Interviewer: The target is a DNA starvation/stationary phase protection protein from Bacillaceae, with this sequence: MRGDVLVSNQLHTFLNQQVANFAVLTEKLHHFHYYVNGTSFFTLHNELREEFKYSFERVDDFSERLLMVGGKPITSLKEYLEHTTLVENQKEFKDAQSMLETVIKDYTQLVSELKTGIELADAANDPVSEDFFIGIITYFEDRIWQFKSFLGK

The starting design is a 94-residue minibinder: MRELIRELRELIRSLEAAEKGDPGARLEELMRAGERFIAALGRFRDESRSYRSEYKTMAYIIRLLASGNPRDQRIFIRVARRRAERFLKKLERQ

Modelled complex:
Amino acid sequence: MRGDVLVSNQLHTFLNQQVANFAVLTEKLHHFHYYVNGTSFFTLHNELREEFKYSFERVDDFSERLLMVGGKPITSLKEYLEHTTLVENQKEFKDAQSMLETVIKDYTQLVSELKTGIELADAANDPVSEDFFIGIITYFEDRIWQFKSFLGK
Amino acid sequence: MRELIRELRELIRSLEAAEKGDPGARLEELMRAGERFIAALGRFRDESRSYRSEYKTMAYIIRLLASGNPRDQRIFIRVARRRAERFLKKLERQ
Repeated sequence: MRGDVLVSNQLHTFLNQQVANFAVLTEKLHHFHYYVNGTSFFTLHNELREEFKYSFERVDDFSERLLMVGGKPITSLKEYLEHTTLVENQKEFKDAQSMLETVIKDYTQLVSELKTGIELADAANDPVSEDFFIGIITYFEDRIWQFKSFLGK
Repeated sequence: MRELIRELRELIRSLEAAEKGDPGARLEELMRAGERFIAALGRFRDESRSYRSEYKTMAYIIRLLASGNPRDQRIFIRVARRRAERFLKKLERQ
């Protein structure tokens, strides 16, 4: 009984953390989309658009999943900054490579967090949330591989 | 269907053994049972029904177990067993 409440609170807290993370990630990717330059501009401009669109849709997905499991999503910029585990972008980046290295770092961190989320969802007997997290992990692992390949790594 | 249920039951027994013992020591047996189940699930095609979501989820979890991270192995062996048991229950109700 106490254990069931604690497990639900942990999953709710995790879901809200991800609401914040994807909201902040969206703005980080906007930054890269607007300011990327160099010989690969056309390719990266388009790919980064795809990435911020993906990230933005996840804000809705995490918020609605939280509602479905009985939680209350955060909805203010102040709360996003308070709850995110991501670090906001510095003002300027040296080049496109440094931007993509930041994307890879952030995606890698989110994959690790989503694996913890799967553990929390299993403890809560919530296989729907497990499936949801796995889908995002699969997307990010594919994108990490692609961006690393682009950078020659 | 009989092949799929047989392989799923064998996978569940292998997951139970790994969960109770040392996951690393049983990893090879578990991976073979997982591969047989995924192959059986992939061959199972019902025009009116698809288990694509189950296939993708279980295939990912089985590949993750091969990563060699002991914490991930313990967590995801339990997750895989619980999902496999729920899936078996679903299949047996049909």

How does it sit?

Designer: Its third and fourth helices lie against a helical surface of the target. Binder Y60, I61, F76 and V79 cover a hydrophobic patch made of target I118, I134 and I137. Around it, binder D72 pairs with target K115, while binder R78, R82 and R83 reach the acidic D122, E130 and D131. All the structures and binding effects we discuss are computed predictions, not measurements.

Interviewer: What does Y60→D do to the binder?

Designer: Predicted binding is reduced, so the starting design remains the parent, the best so far that each variant is built on and compared with. The tyrosine in helix 3 rests against target I134 and I137, and with aspartate the binder has no reliable placement. In this arrangement, a short, charged side chain probably covers those isoleucines poorly.

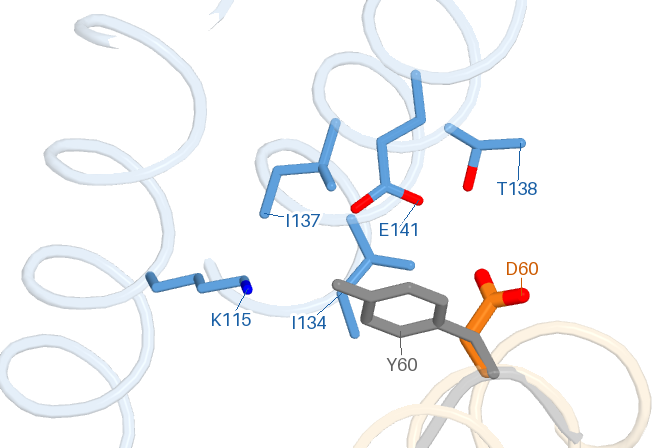
Y60→D is shown near target I134 and I137 on the parent's pose, with the old side chain gray, the new one orange and target residues blue. Each close-up shows one of several predicted models, with close polar atoms joined by dashes; a bond that most other predictions lack is treated as absent in the text.

Interviewer: What about E10→R, E54→K and I75→F together?

Designer: Predicted affinity is much lower, and all three are dropped. Binder I75 lies against target E119 in the parent, while E10 and E54 make no lasting contact with the target. The variant has no dependable pose. Two of the swaps reverse a charge and the other adds bulk, but their effects can't be separated.

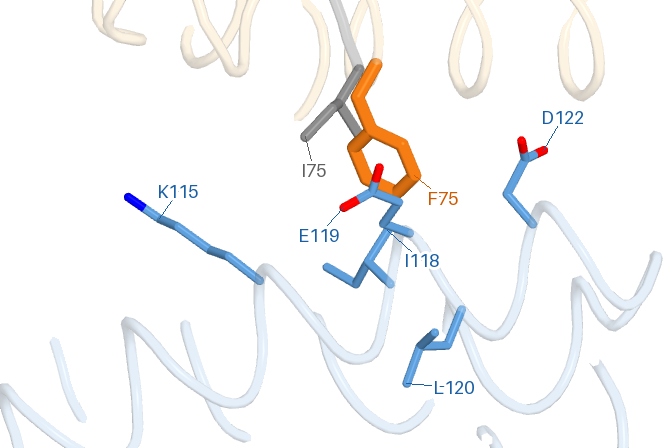
I75→F is laid onto the parent's pose beside target K115, I118 and E119.

Interviewer: And I75→F combined with R63→K and F76→Y?

Designer: Predicted binding is improved, and this becomes the parent. Binder K63 forms a salt bridge with target D142, where the arginine had no stable partner. F75 spreads across target K115, I118 and E119, plausibly because a ring suits both the isoleucine and the carbon stems of its charged neighbours. Y76 stays by K115 but gives up I118.

The whole binder also shifts. Its T57, Y60 and L64 gain contact with target D131, G135 and I137, respectively, while V79 leaves I118 and D122, and R78 loses its bridge to D122. No single swap can take the credit.

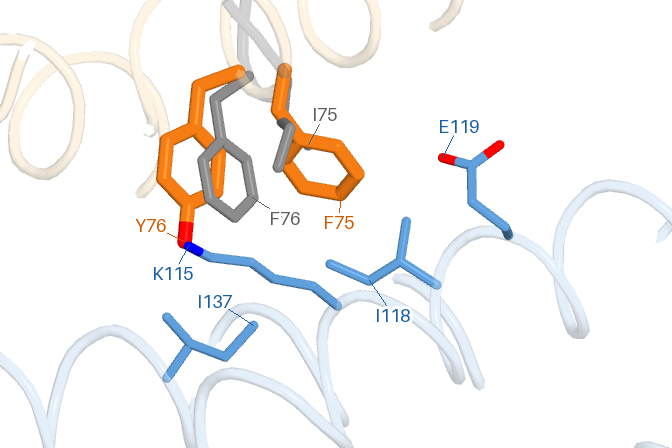
I75→F and F76→Y appear with target K115, I118, E119 and I137, the old binder laid onto the new pose.

Interviewer: How does S67→M fare?

Designer: It gives higher predicted affinity and is carried forward. The serine in helix 3 has no regular contact with the target, whereas methionine reaches target E141. A long, flexible, nonpolar side chain can lie along the carbon portion of a glutamate, which likely extends the buried surface.

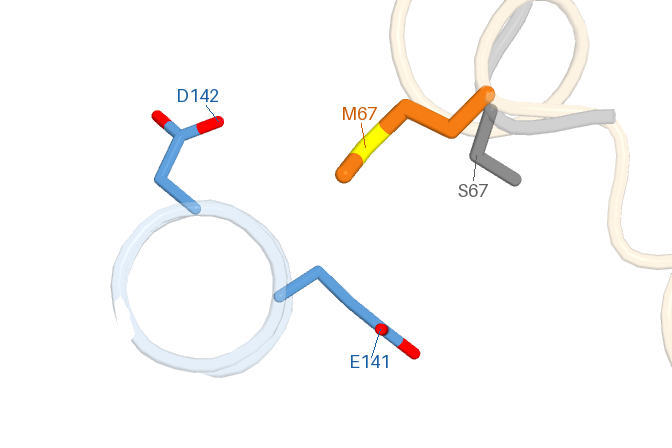
S67→M is shown beside target E141 and D142.

Interviewer: In helix 4, what happens with R82→L?

Designer: Predicted binding is sharply reduced, so the arginine stays. In the parent it forms salt bridges with target E119 and D122 and also leans against D122. With leucine, the modelled complex is uncertain. Leucine has no charge to offer those carboxylates, which probably accounts for the loss.

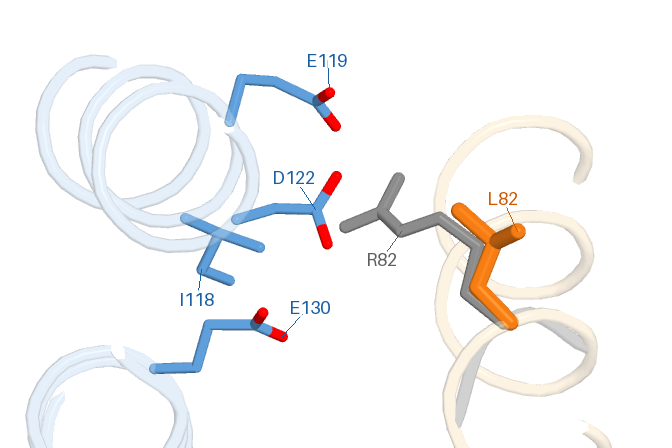
R82→L is laid onto the parent's pose among target I118, E119, D122 and E130.

Interviewer: What comes of F75→K?

Designer: Much lower predicted affinity, and the parent keeps phenylalanine. The ring covers target K115, I118 and E119, while the lysine variant finds no convincing position. Lysine might seem a partner for E119, but it would also bring positive charge near K115 and take the flat, hydrophobic cover off I118. That looks like a poor trade.

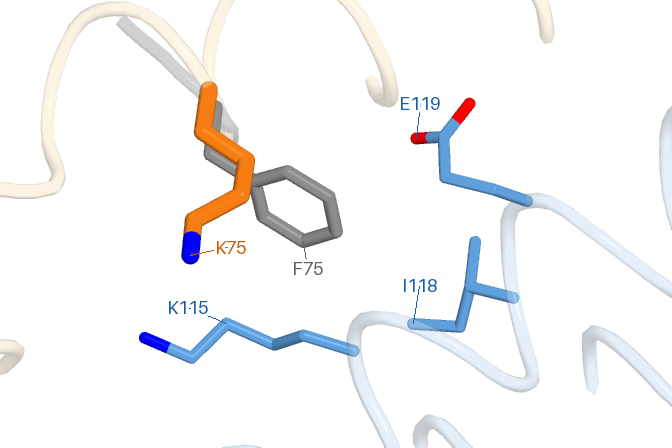
F75→K is shown on the parent's pose with target K115, I118 and E119.

Interviewer: Back at binder position 82, what about R82→V?

Designer: Predicted binding is greatly reduced, and the swap is discarded. The arginine's bridges to target E119 and D122 have no replacement, and no trustworthy pose emerges. Valine is also less comfortable in a helix, but leucine favors helices and fares badly too, so the missing charge and reach are the likelier explanation.

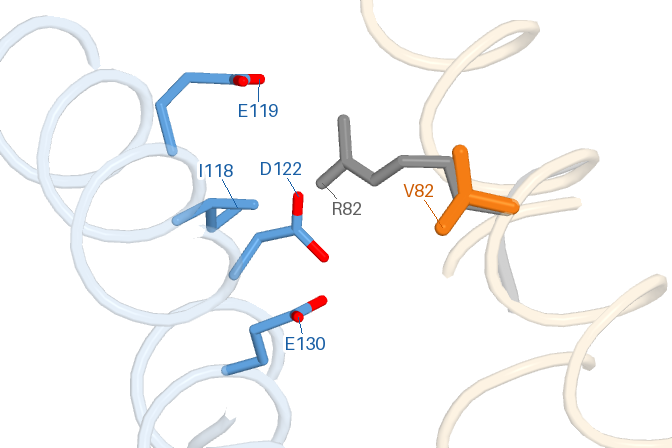
R82→V is laid onto the parent's pose near target E119, D122 and E130.

Interviewer: What does Y60→D do in the present parent?

Designer: This time predicted affinity is higher, and the variant becomes the parent. Binder Y60 now lies against target I134, G135 and T138. Aspartate keeps only T138, and binder T57 gains contact with I134. The contacts don't fully explain the improvement. Perhaps, since the pose has shifted and binder L64 covers I137, the ring is no longer needed and a smaller residue lets the helix settle. A swap's effect can depend on the design around it.

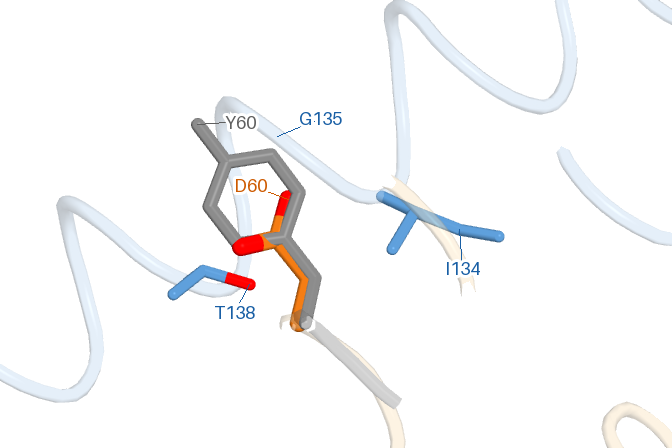
Y60→D is shown with target I134, G135 and T138.

Interviewer: Take K56→R, L64→Y and R83→P as a set.

Designer: Predicted binding is heavily reduced, and none is kept. In the parent, binder K56 only grazes target G135, L64 nestles against I137, T138 and E141, and R83 bridges to E130 and D131. The variant can't be placed with any assurance. Tyrosine may crowd the leucine's site and proline may disturb helix 4, but this combination doesn't tell us which matters.

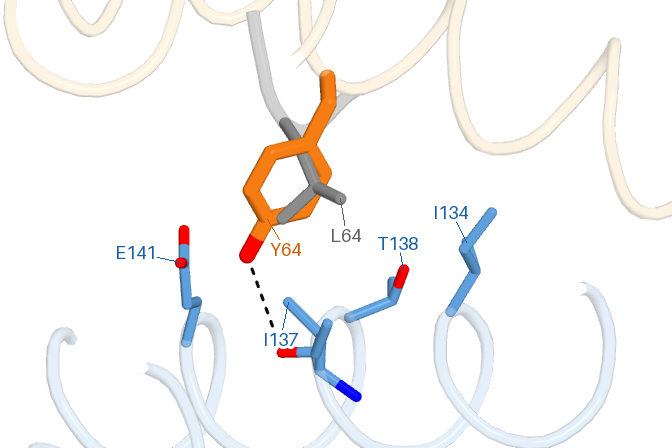
L64→Y is shown beside target I134, I137, T138 and E141.

Interviewer: How about I62→L, Y76→F and R83→S?

Designer: Predicted binding is essentially unchanged, so the parent stands. Binder position 62 stays out of the interface with either residue. F76 sits more fully against target K115 and I137 than the tyrosine, which only brushes them. S83 gives up the bridges to target E130 and D131. Elsewhere, binder V79 gains target I134 and R86 gains P127, while S53 loses its hydrogen bond to D131 and T57 leaves I134. Gains and losses may cancel, and R83 seems dispensable in this combination.

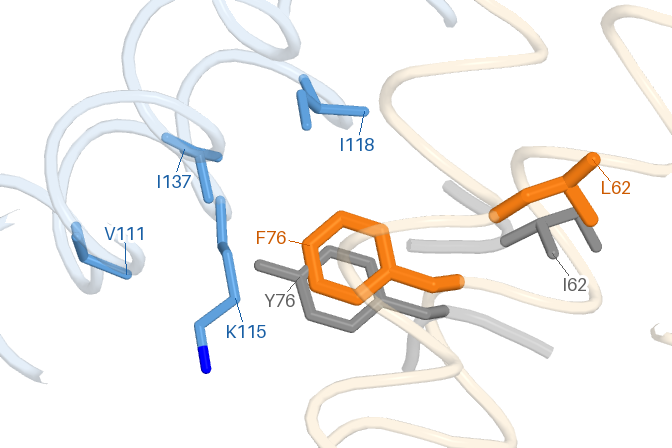
Y76→F and I62→L are shown with target V111, K115, I118 and I137.

Interviewer: And I61→L alone?

Designer: It leaves predicted affinity about the same, and the parent retains isoleucine. Both side chains rest against target I134. They match in size and hydrophobicity, so this contact appears to tolerate a change in branching.

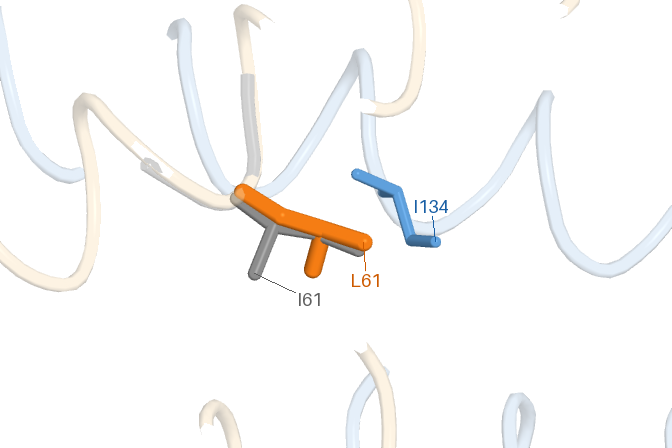
I61→L is shown next to target I134.

Interviewer: What is the result of I61→W, L64→F and R86→A?

Designer: Predicted affinity is far lower, and the set is left behind. In the parent, binder I61 meets target I134, L64 meets I137, T138 and E141, and R86 pairs with D122 and E130. The variant's position is unresolved. Larger rings could overfill the middle of the interface, and alanine can't form the arginine's salt bridges, so there is more than one possible cause.

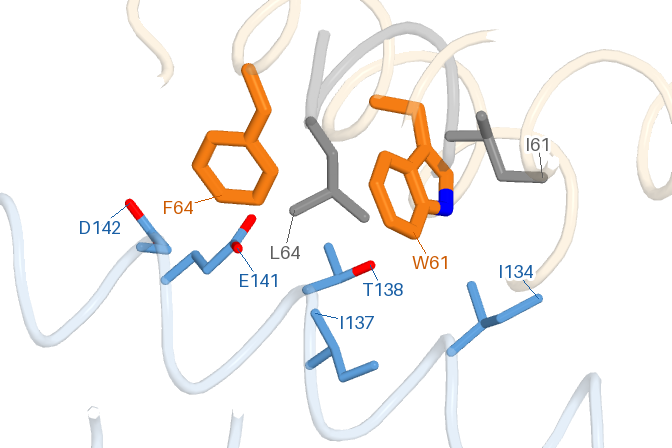
L64→F and I61→W appear with target I134, I137, T138 and E141.

Interviewer: Where does D72→V leave things?

Designer: With predicted binding strongly reduced, so aspartate stays. Binder D72 forms a salt bridge with target K115, though it also sits near the like-charged E141. Valine removes that possible repulsion but makes only glancing contact with K115. Binder Y76 gains target I137 and a hydrogen bond to E141, and V79 gains I134, yet S53 loses its bond to D131 and R83 its bridge to E130. The K115 pairing seems worth more than the relief from repulsion.

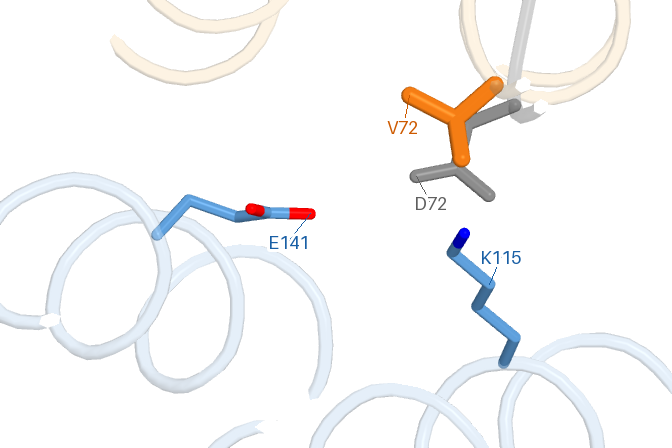
D72→V is shown with target K115 and E141.

Interviewer: What about L64→F with R78→Q and R86→M?

Designer: Predicted affinity is much lower, and the parent is retained. Binder F64 holds on to target E141 but loses the leucine's contacts with I137 and T138. Q78 drops the salt bridge to E119, and M86 trades bridges to D122 and E130 for contact with P127. Binder R83 also meets P127, while S53 loses its bond to D131 and T57 slips off I134. Both packing and charge pairing suffer, so the cost can't be assigned to one swap.

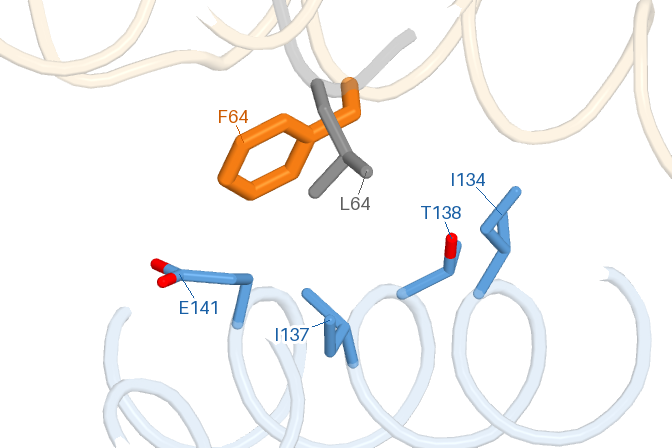
L64→F, from the combined variant, is shown near target I137, T138 and E141.

Interviewer: And L64→F by itself?

Designer: Predicted binding is again greatly reduced, so leucine stays. In place of its fit against target I137, T138 and E141, there is no well-defined complex. This swap alone is enough for a large loss. Phenylalanine is hydrophobic too, so shape is the likely issue: a broad, rigid ring may not fit where leucine does.

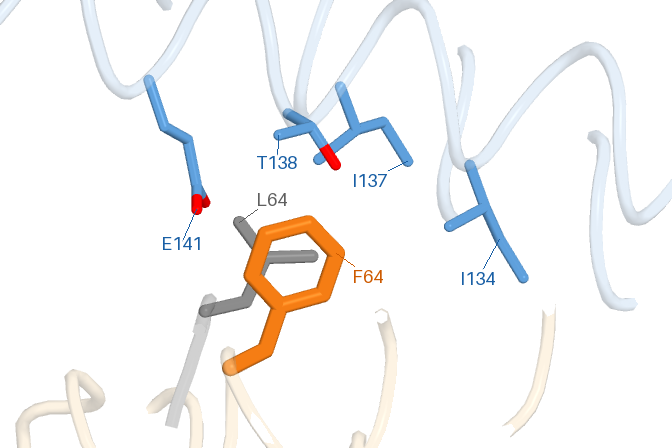
L64→F is shown with target I134, I137, T138 and E141.

Interviewer: What does R83→P do alone?

Designer: Predicted affinity is lower, and the swap isn't adopted. The arginine's bridges to target E130 and D131 give way to faint contact with D131 and I134. Binder S53 and T57 lose their hydrogen bonds to D131, and T57 leaves I134, although K63 gains packing against T138 and D142, and Y76 against I137. Since serine here is tolerated alongside other swaps, proline's strain on the helix may matter beyond the lost charge.

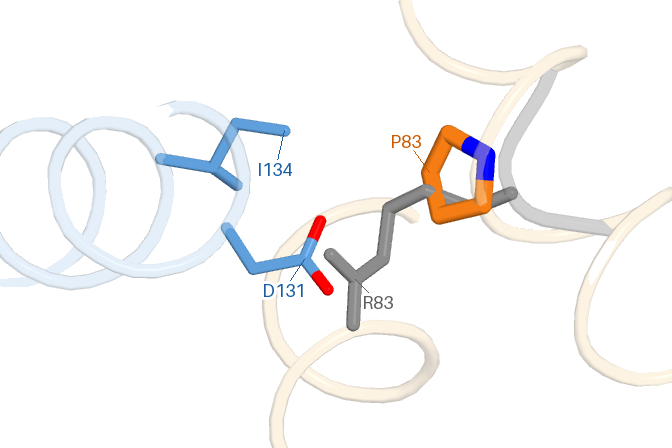
R83→P is shown near target D131 and I134, the old binder laid onto the new pose.

Interviewer: Which design comes out best overall?

Designer: The one carrying Y60→D, R63→K, S67→M, I75→F and F76→Y. Its predicted binding is greatly improved over the start, and its interface is modelled with confidence. Its sequence is: MRELIRELRELIRSLEAAEKGDPGARLEELMRAGERFIAALGRFRDESRSYRSEYKTMADIIKLLAMGNPRDQRFYIRVARRRAERFLKKLERQ

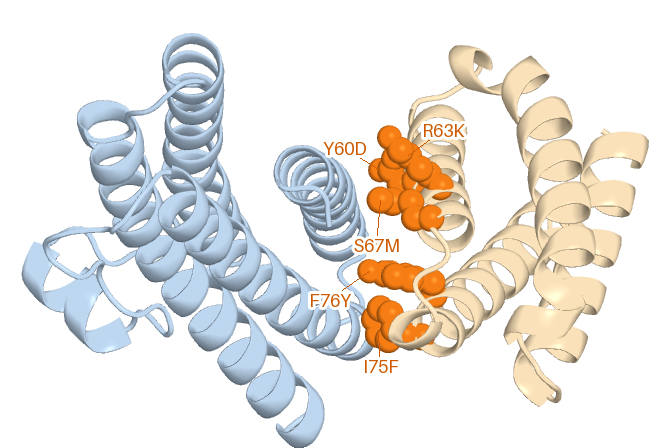
The whole final complex shows the target in pale blue, the binder in pale orange and side chains that differ from the start as orange spheres.

Interviewer: So what does this target want from a binder?

Designer: The predictions favor a well-fitted hydrophobic centre with complementary charges around it. In binder helix 3, that means isoleucine or leucine at 61 against target I134, leucine at 64 against I137, T138 and E141, and methionine at 67 along E141. S53 and T57 hydrogen-bond to target D131, and K63 pairs with D142. Aspartate is favored over tyrosine at 60, but only in the later, shifted arrangement.

In helix 4, they favor aspartate at 72 for target K115, phenylalanine at 75 over I118, and arginine at 82 among E119, D122 and E130. Binder R78, R83 and R86 add salt bridges along that acidic edge, though their individual worth is less certain. The swaps to avoid are an aromatic ring at 64, lysine at 75, proline at 83, and aliphatic residues in place of the charges at 72 and 82.